# Optimizing a nanobody against a DUF2007 domain-containing protein

The target is a DUF2007 domain-containing protein from Aliagarivorans.

Target sequence: MNYCSIYNAANMLEANLLKGLLETHGIAVLLKGDGLVAAVGELPTSALEVSLWVKAFQQDYAKELLNDYEQSSEREWRCPSCDEINTDAFEHCWQCQHPRSSS

Starting nanobody, numbered sequentially from its first residue: EVQLVESGGGLVQAGGSLRLSCAASGFIGSLANEYWYRQAPGKEREWVAAISFGGQTFYADSVKGRFTISRDNSKNTVYLQMNSLKPEDTAVYYCNVDVDVSSYESEDYWGQGTQVTVSS

Structure prediction before any mutation:
């Protein structure tokens, strides 16, 4: 059964986080295209990303899980009072306590 | 190092049932997927069923509804229950384990195979 690339993580930290997430759902993951061997200035920026590879029979389930992750991690809001970036988990700005609503 | 031994093969009439076993010896890592493959004479080896380390099961279309893969972790053994057997299921059946040995590599192990023959 062949491995298939299903996601390009921005760095090794994200790659290991997502590998752990998929493993908790019974999906074995290999990492490729590694930042561990990249030499400064020798590789394209895309070659510095880390690809997550899974067995083909699980690729659809794995992609669905990562799509849900990608959707939730893109939710940020900027405080209109102090311009700080907040994650979706904050209902008030962590810096100045300005409420999120109607922002 | 992992050694795999298949058993349970034999001769059976069409419509019959067989249960194959694959016993593993040695250490299998926590991220091991386990598979059944088969190969008929003159044909390429084809995938039949898989069970992930998380317990999810998957089947080739040609065997869905007739074959069931299962695992007994206490015995380090994987089973293939084959029901409603057809002559076209005749093949040598192979157990295969694929285990991640690092974040970057996996290793796979194969058994010697067990013959299943389905007479019409």
């Amino acid at each position: 059964m062949n491995y298939c690339s299903i996601y390009n993580a921005a760095n090794m930290l994200e790659a290991n986080l997502l590998k752990g997430l998929l493993e908790t759902h019974g999906i074995a993951v290999l990492l490729k295209g590694d930042g561990l061997v990249a030499a400064v200035g020798e590789l394209p920026t895309s070659a510095l990303e880390v690809s997550l590879w899974v067995k083909a029979f699980q690729q659809d389930y794995a992609k669905e899980l990562l799509n849900d992750y990608e959707q939730s991690s893109e939710r940020e809001w900027r405080c209109p009072s102090c311009d700080e970036i907040n994650t979706d988990a904050f209902e008030h700005c962590w810096q100045c306590q300005h409420p999120r609503s109607s922002s | 190092e992992v050694q795999l031994v298949e058993s349970g093969g034999g001769l059976v009439q069409a419509g019959g049932s067989l249960r194959l076993s694959c016993a593993a010896s040695g250490f299998i890592g926590s991220l091991a997927n386990e598979y059944w493959y088969r190969q008929a004479p003159g044909k390429e080896r084809e995938w039949v069923a898989a069970i992930s380390f998380g317990g999810q099961t998957f089947y080739a279309d040609s065997v869905k509804g007739r074959f069931t893969i299962s695992r007994d972790n206490s015995k380090n053994t994987v089973y293939l229950q084959m029901n409603s057997l057809k002559p076209e299921d005749t093949a040598v059946y192979y157990c295969n384990v694929d285990v991640d040995v690092s974040s970057y590599e996996s290793e796979d192990y194969w058994g010697q195979g067990t013959q299943v023959t389905v007479s019409s």

All structures and effects below are computed, not measured: each reported effect rests on how a structure prediction model scored the interface.

## Trial 1: L31M + Y35I + D98N + Y104F

Four binder positions changed in the starting design. In CDR1, L31 packed on the target's helix residue E23, and Y35 packed on F57, an aromatic residue on another target helix. In CDR3, D98 formed a salt bridge with the target's K55, while Y104 packed on M12 and L31. Together, the mutations were predicted to stabilize the complex with the target, so all four were carried forward.

M31 had no steady contact, but I35 stayed on F57 and F104 kept both of its partners. N98 gave up the salt bridge, still packed on K55 and gained a hydrogen bond to Y3. The contacts don't show which mutation mattered most.

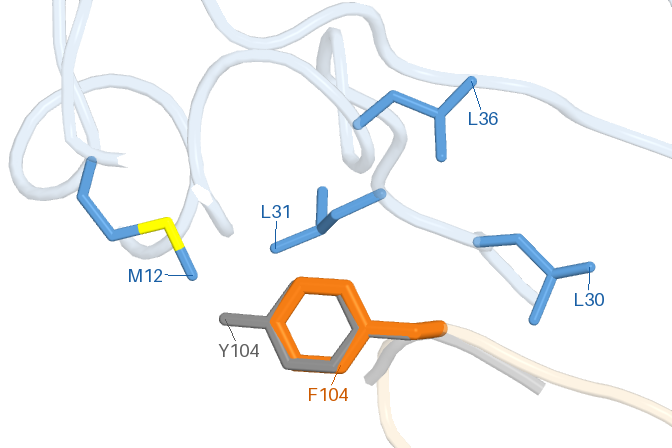
Y104F with target residues M12, L30, L31 and L36; the old side chain is gray, the new one orange and the target blue. In every panel, a dashed line is a polar contact in that particular model; only those that persist from model to model count as bonds in the text.

## Trial 2: I35Y + Q56N + N98D + D100L

This set put back two original residues, Y35 and D98. Q56 in CDR2 only grazed the target's H25 and Y61, and D100 in CDR3 sat close to E23, negative near negative. With these mutations, the binder was expected to bind about as tightly as the best design so far, which was kept unchanged.

D98 regained its salt bridge with K55 and kept the hydrogen bond to Y3. L100 packed on A28, V29 and L30, plausibly because that stretch of the target is hydrophobic. N56 still made only slight contact with H25.

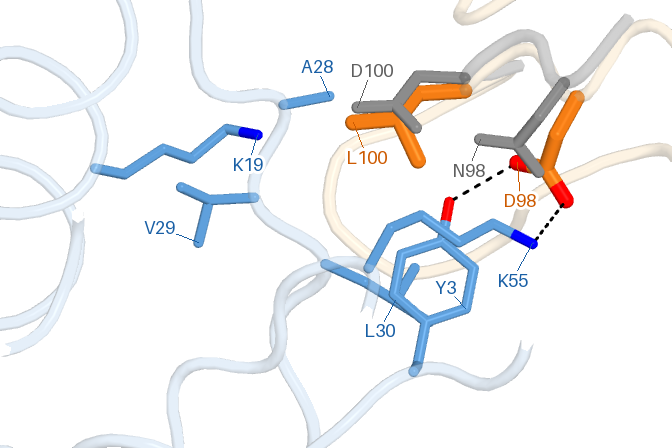
D100L and N98D with target residues Y3, K19, A28, V29, L30 and K55.

## Trial 3: F53H + F58Y + N98H + D100E

The two CDR2 phenylalanines both did contact work: F53 packed on the target loop G26, I27 and A28, and F58 on the helix residues F57, Q58 and Y61. N98 held Y3 and K55, and D100 sat near E23. This variant vs. the best design so far: much weaker, by prediction. None of the four was kept.

The model found no reliable placement for the new side chains. One possible reason is that histidine is more polar than phenylalanine, and so a poorer match for I27 and A28.

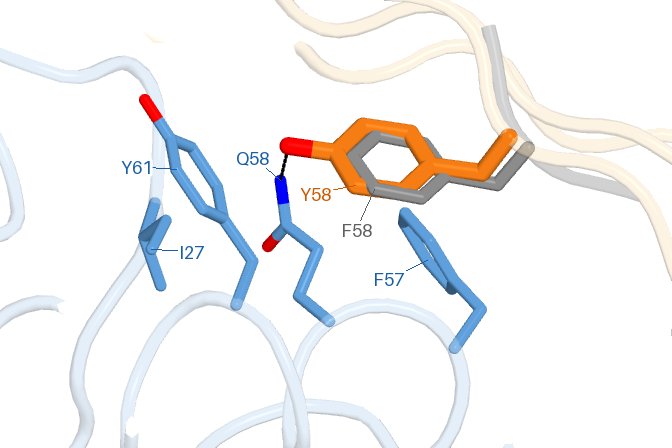
F58Y with target residues I27, F57, Q58 and Y61.

## Trial 4: S52Y + Q56E

S52, in CDR2, packed its small side chain on the target's F57. Q56, nearby, made only light contact with H25 and Y61. The pair was predicted to destabilize the complex with the target severely, and the best design so far stood.

No trustworthy contacts came out for either new residue. Tyrosine is much bulkier than serine, so crowding around F57 is a fair guess, though Q56E could have contributed.

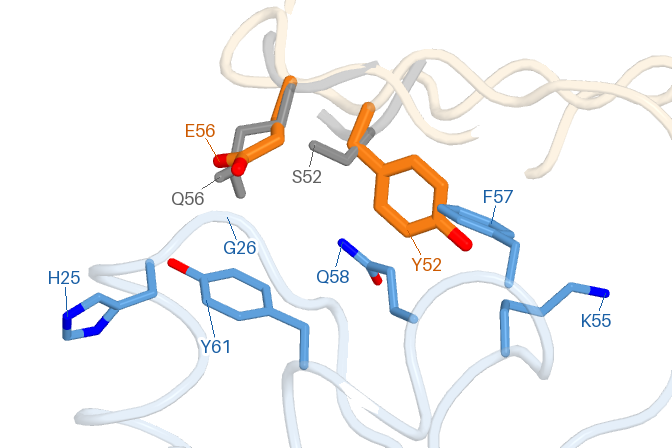
S52Y and Q56E laid onto the earlier design's pose, with target residues H25, G26, K55, F57, Q58 and Y61.

## Trial 5: S52T + S103D

S52 again faced F57. S103, in CDR3, paired with the target strand through a backbone-to-backbone hydrogen bond with L31. With S52T + S103D, the binder was expected to bind far less tightly, so neither mutation was carried forward.

The predicted pose was too uncertain to read contacts from. D103 would add a second negative charge two residues from D100, which already sat near the target's E23; that may have hurt, but S52T can't be ruled out.

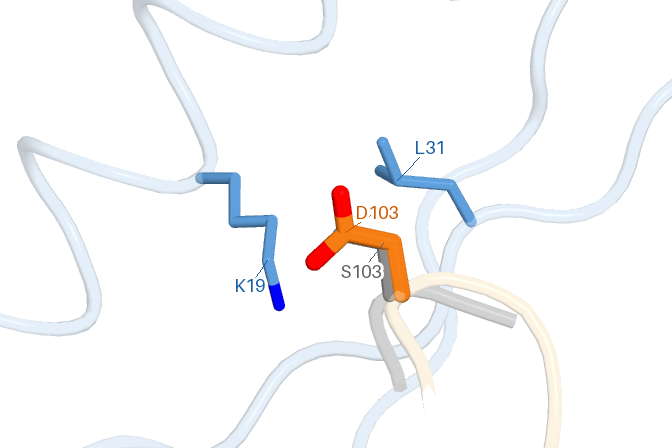
S103D with target residues K19 and L31.

## Trial 6: F104V + S106V

F104 packed on the target's M12 and L31. S106, also in CDR3, hydrogen-bonded to Y3 and packed on Y3 and L30. F104V + S106V vs. the best design so far: predicted to be far weaker. The earlier residues stayed.

Neither valine could be placed with confidence. Valine is smaller than phenylalanine and not aromatic, and at 106 it can't replace serine's side-chain hydrogen bond. Either loss might matter here.

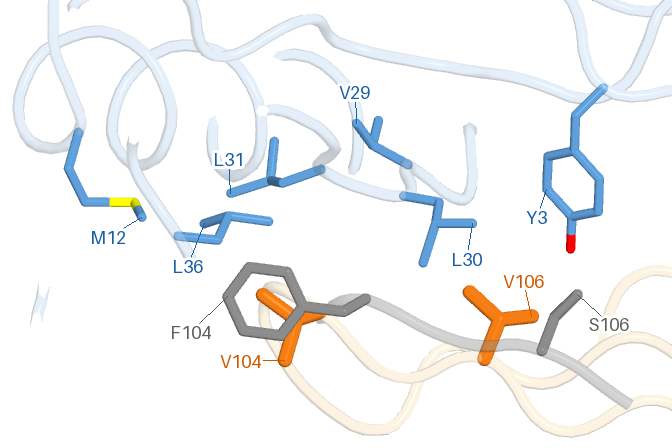
F104V and S106V with target residues Y3, M12, V29, L30, L31 and L36.

## Trial 7: F53L + S106N

F53 covered the loop residues G26, I27 and A28, while S106 held Y3 and packed on L30. The model expected this pair to destabilize the complex with the target by a wide margin, leaving the best design so far in place.

The new contacts were unresolved. Leucine is still hydrophobic but lacks the flat aromatic ring, and asparagine is larger than serine. The trial can't say which change did the damage.

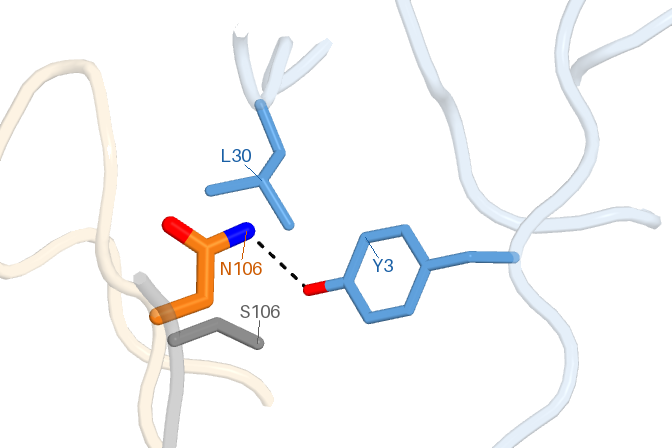
S106N with target residues Y3 and L30.

## Trial 8: S52I + F104W

Here S52, against F57, and F104, against M12 and L31, were both exchanged for larger residues. With the two together, the binder was expected to bind much less tightly, and both were dropped.

The model didn't settle on a dependable arrangement. Too much bulk is the likeliest simple explanation, since both mutations add volume at positions already touching the target.

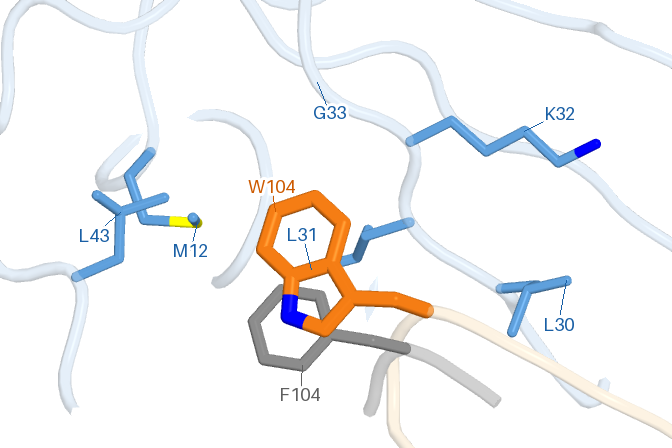
F104W with target residues M12, L30, L31, K32, G33 and L43.

## Trial 9: I35G + S52H + F58R + D100E

I35, S52 and F58 all packed on the target's F57, with F58 also reaching Q58 and Y61. D100 sat near E23. This set vs. the best design so far: much weaker, as modelled, so nothing was carried forward.

No firm contacts were predicted for the replacements. Glycine has no side chain to offer F57, and arginine puts a charge where an aromatic ring had been. With three F57 neighbors altered at once, the blame can't be divided.

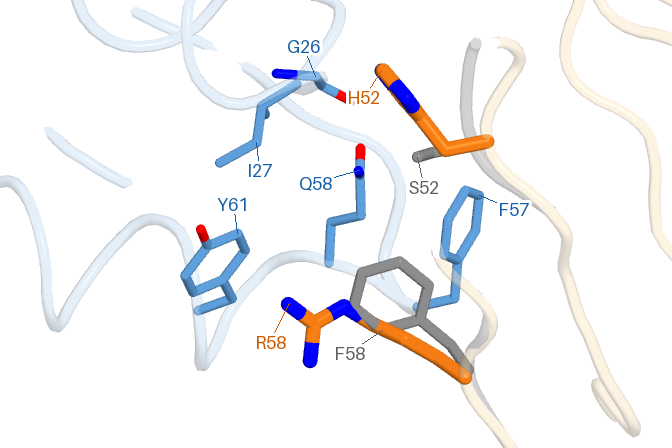
F58R and S52H laid onto the earlier design's pose, with target residues G26, I27, F57, Q58 and Y61.

## Trial 10: A50S + D108G

A50, in CDR2, packed on F57. D108, late in CDR3, formed a salt bridge with the target's K55. Together, the mutations were predicted to destabilize the complex with the target strongly, and the best design so far remained.

The model lost its confident view of both positions. Glycine can't form a salt bridge, so losing the charge opposite K55 is a reasonable suspect; A50S is a small change but wasn't tested alone.

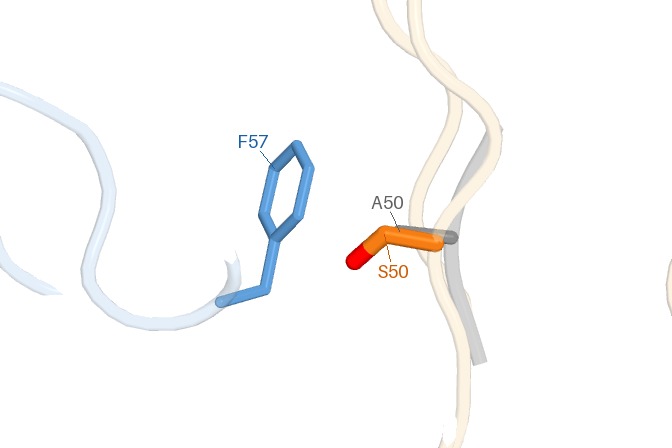
A50S laid onto the earlier design's pose, with target residue F57.

## Trial 11: N33D + F53T + Q56L + S106V

N33, in CDR1, packed on F57. F53 covered G26, I27 and A28, Q56 lightly met H25 and Y61, and S106 held Y3 and L30. With these four mutations, the binder was expected to bind far less tightly, and none was retained.

Again, the placements were too unsure to interpret. Threonine is smaller and more polar than phenylalanine, which probably suits the I27 and A28 surface poorly, but three other mutations share the result.

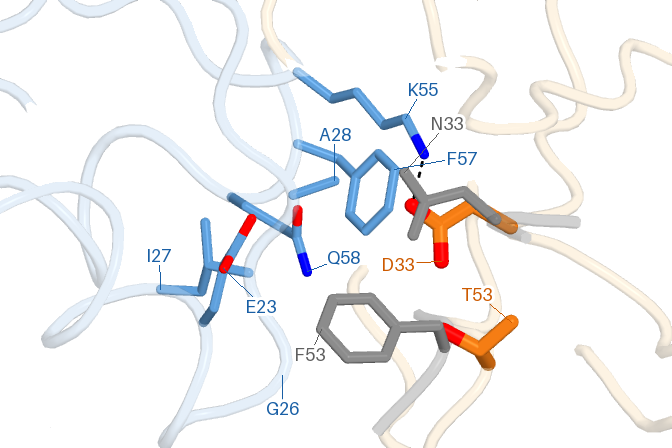
N33D and F53T with target residues E23, G26, I27, A28, K55, F57 and Q58.

## Trial 12: S52T + F58V

Both positions are in CDR2 and both touched F57; F58 also packed on Q58 and Y61. S52T + F58V vs. the best design so far: far weaker in the prediction. Serine and phenylalanine stayed.

Neither new side chain had a reliable position. Valine offers less surface than phenylalanine and no aromatic ring, which may leave F57 and Y61 poorly covered.

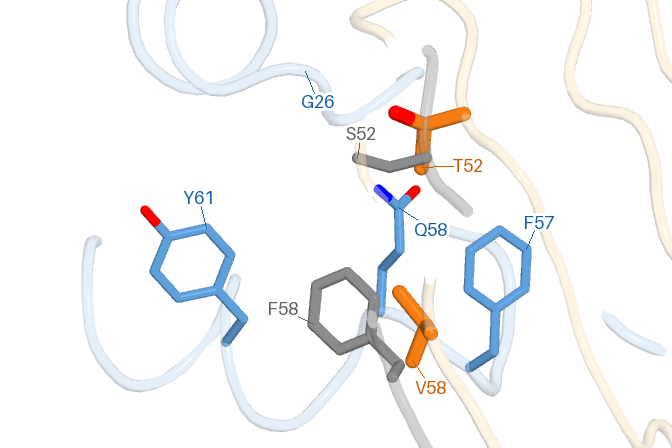
F58V and S52T with target residues G26, F57, Q58 and Y61.

## Trial 13: N98F + S103E

N98 hydrogen-bonded to Y3 and packed on K55. S103 contributed its backbone hydrogen bond with L31. The combination was predicted to destabilize the complex with the target greatly, so the best design so far didn't change.

No contacts could be assigned with confidence. Phenylalanine's side chain can't hydrogen-bond to Y3 as asparagine's did, which may be part of the problem, alongside the extra negative charge from E103.

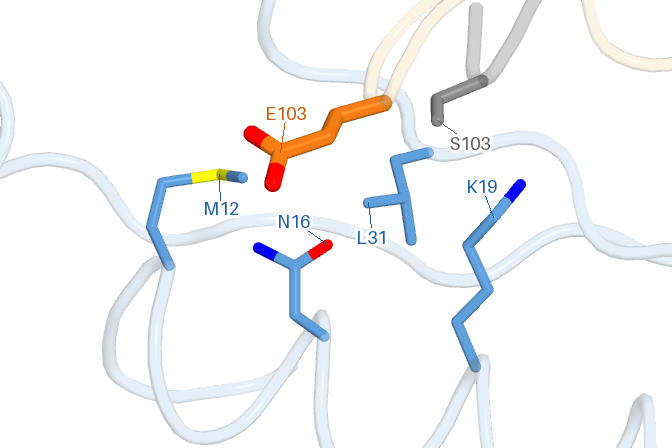
S103E with target residues M12, N16, K19 and L31.

## Trial 14: S103E + S106P

S103 was paired with L31 through the backbone, and S106 held Y3 while packing on L30. With S103E + S106P, the binder was expected to bind less tightly, a plain loss, and neither mutation was adopted.

The new side chains weren't placed dependably. Proline has no hydroxyl group to replace serine's hydrogen bond to Y3, a plausible cost, though the effect of E103 is mixed in.

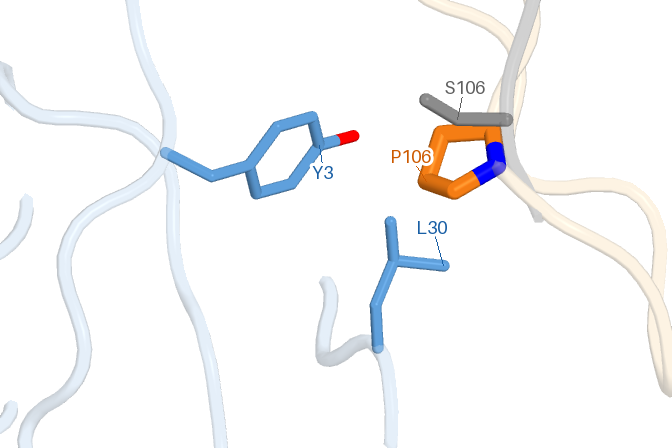
S106P laid onto the earlier design's pose, with target residues Y3 and L30.

## Trial 15: D100K + F104Y

D100 sat near the target's E23, like charge facing like. F104 packed on M12 and L31, and this mutation restored the original tyrosine. D100K + F104Y vs. the best design so far: predicted to be stronger. Both were carried forward.

K100 formed a salt bridge with E23, hydrogen-bonded to the backbone of V29 and packed on L30, despite also lying near the positively charged K19. Y104 kept L31 but not M12, and S106 lost its hydrogen bond to Y3. Replacing repulsion with attraction at E23 is the likely gain, though F104Y wasn't separated from it.

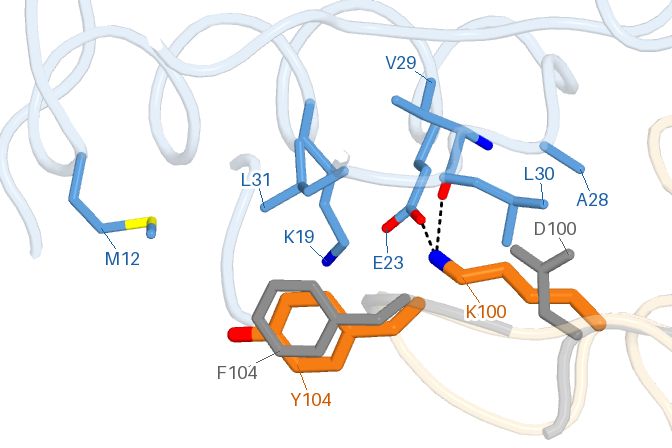
D100K and F104Y with target residues M12, K19, E23, A28, V29, L30 and L31.

## Trial 16: S30G + S103D

S30, in CDR1, had no steady contact with the target. S103 had its backbone hydrogen bond with L31, and now had K100 rather than D100 nearby. The pair was predicted to stabilize the complex with the target further, so both mutations joined the best design so far.

D103 kept the backbone bond and added a salt bridge with the target's K19, although it also sat near E23. G30 still touched nothing steadily. The new charge pair is the probable source of the gain, perhaps helped by the lysine now at 100.

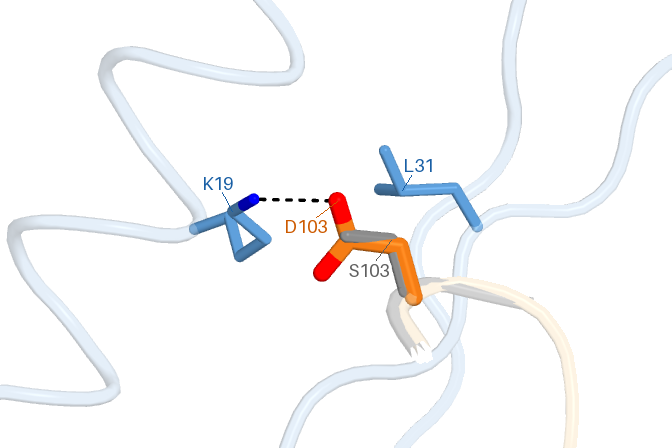
S103D with target residues K19 and L31.

## Trial 17: N33D + F53V

N33 packed on F57, and F53 packed on E23, G26, I27 and A28. With N33D + F53V, the binder was expected to bind less tightly, so the best design so far kept N33 and F53.

This time the contacts were readable. D33 gained a salt bridge with K55 and still packed on F57, but V53 kept only G26. Valine's smaller side chain probably cost more than the new charge pair returned.

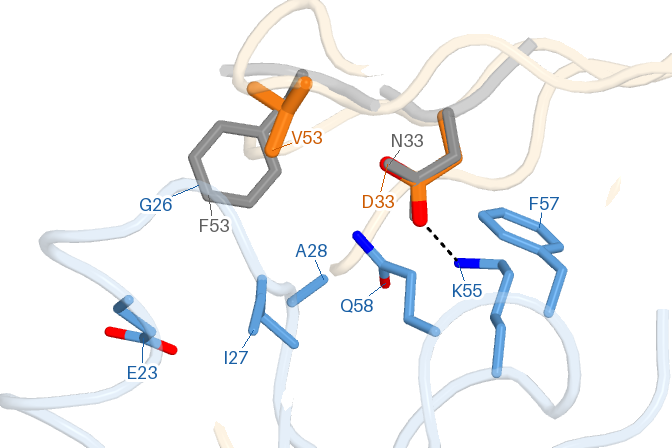
N33D and F53V with target residues E23, G26, I27, A28, K55, F57 and Q58.

## Trial 18: N33L + F53N + D103S + Y104V

N33 and F53 had the same roles as before. D103 held K19 by a salt bridge, and Y104 packed on L31. This set vs. the best design so far: far weaker, according to the model, and none was carried forward.

L33 packed on A28 and F57, and V104 still met L31, but N53 had no steady contact. S103 kept only the backbone bond. Losing both the F53 packing and the K19 salt bridge is a likely explanation, without showing which counted more.

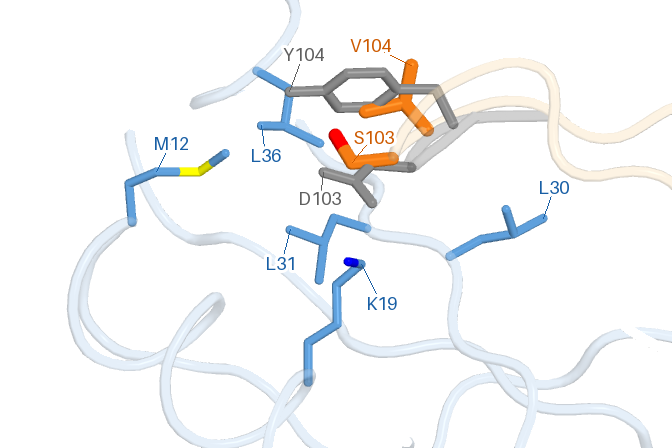
D103S and Y104V with target residues M12, K19, L30, L31 and L36.

## The final design

The best design overall was the one from trial 16. It carries S30G, L31M, Y35I, D98N, D100K and S103D relative to the start, with Y104 back to its original tyrosine. It was predicted to bind far more tightly than the starting nanobody, with moderate confidence in the interface.

Final sequence: EVQLVESGGGLVQAGGSLRLSCAASGFIGGMANEIWYRQAPGKEREWVAAISFGGQTFYADSVKGRFTISRDNSKNTVYLQMNSLKPEDTAVYYCNVNVKVSDYESEDYWGQGTQVTVSS

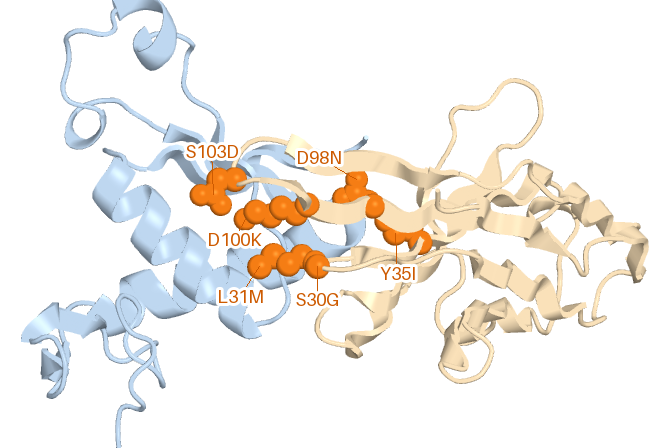
The whole final complex, with the target pale blue, the binder pale orange and the side chains that differ from the start as orange spheres.

## What this target wants from a binder

The predictions favor a hydrophobic CDR2 surface. At 53, phenylalanine covers the target's G26, I27 and A28; every replacement tried there was in a losing set. The same holds for F58, which covers F57, Q58 and Y61. Around F57, small residues are favored at 50 and 52, while 35 accepted either tyrosine or isoleucine.

In CDR3, charge placement matters. Lysine at 100 suits E23; leucine there was tolerated in a mixed set, whereas glutamate appeared only in losing ones. Aspartate at 103 can reach K19, but it was in a winning set only once lysine was at 100. At 98, asparagine or aspartate can serve Y3 and K55. Position 104 seems to want tyrosine or phenylalanine, not valine or tryptophan, and serine remains the safest choice at 106.

What to avoid, then, is shrinking or polarizing F53 and F58, adding bulk at 52, and placing negative charge at 100 beside E23. Most of these mutations were tested in combination, so each lesson is a leaning of the model, not an isolated effect.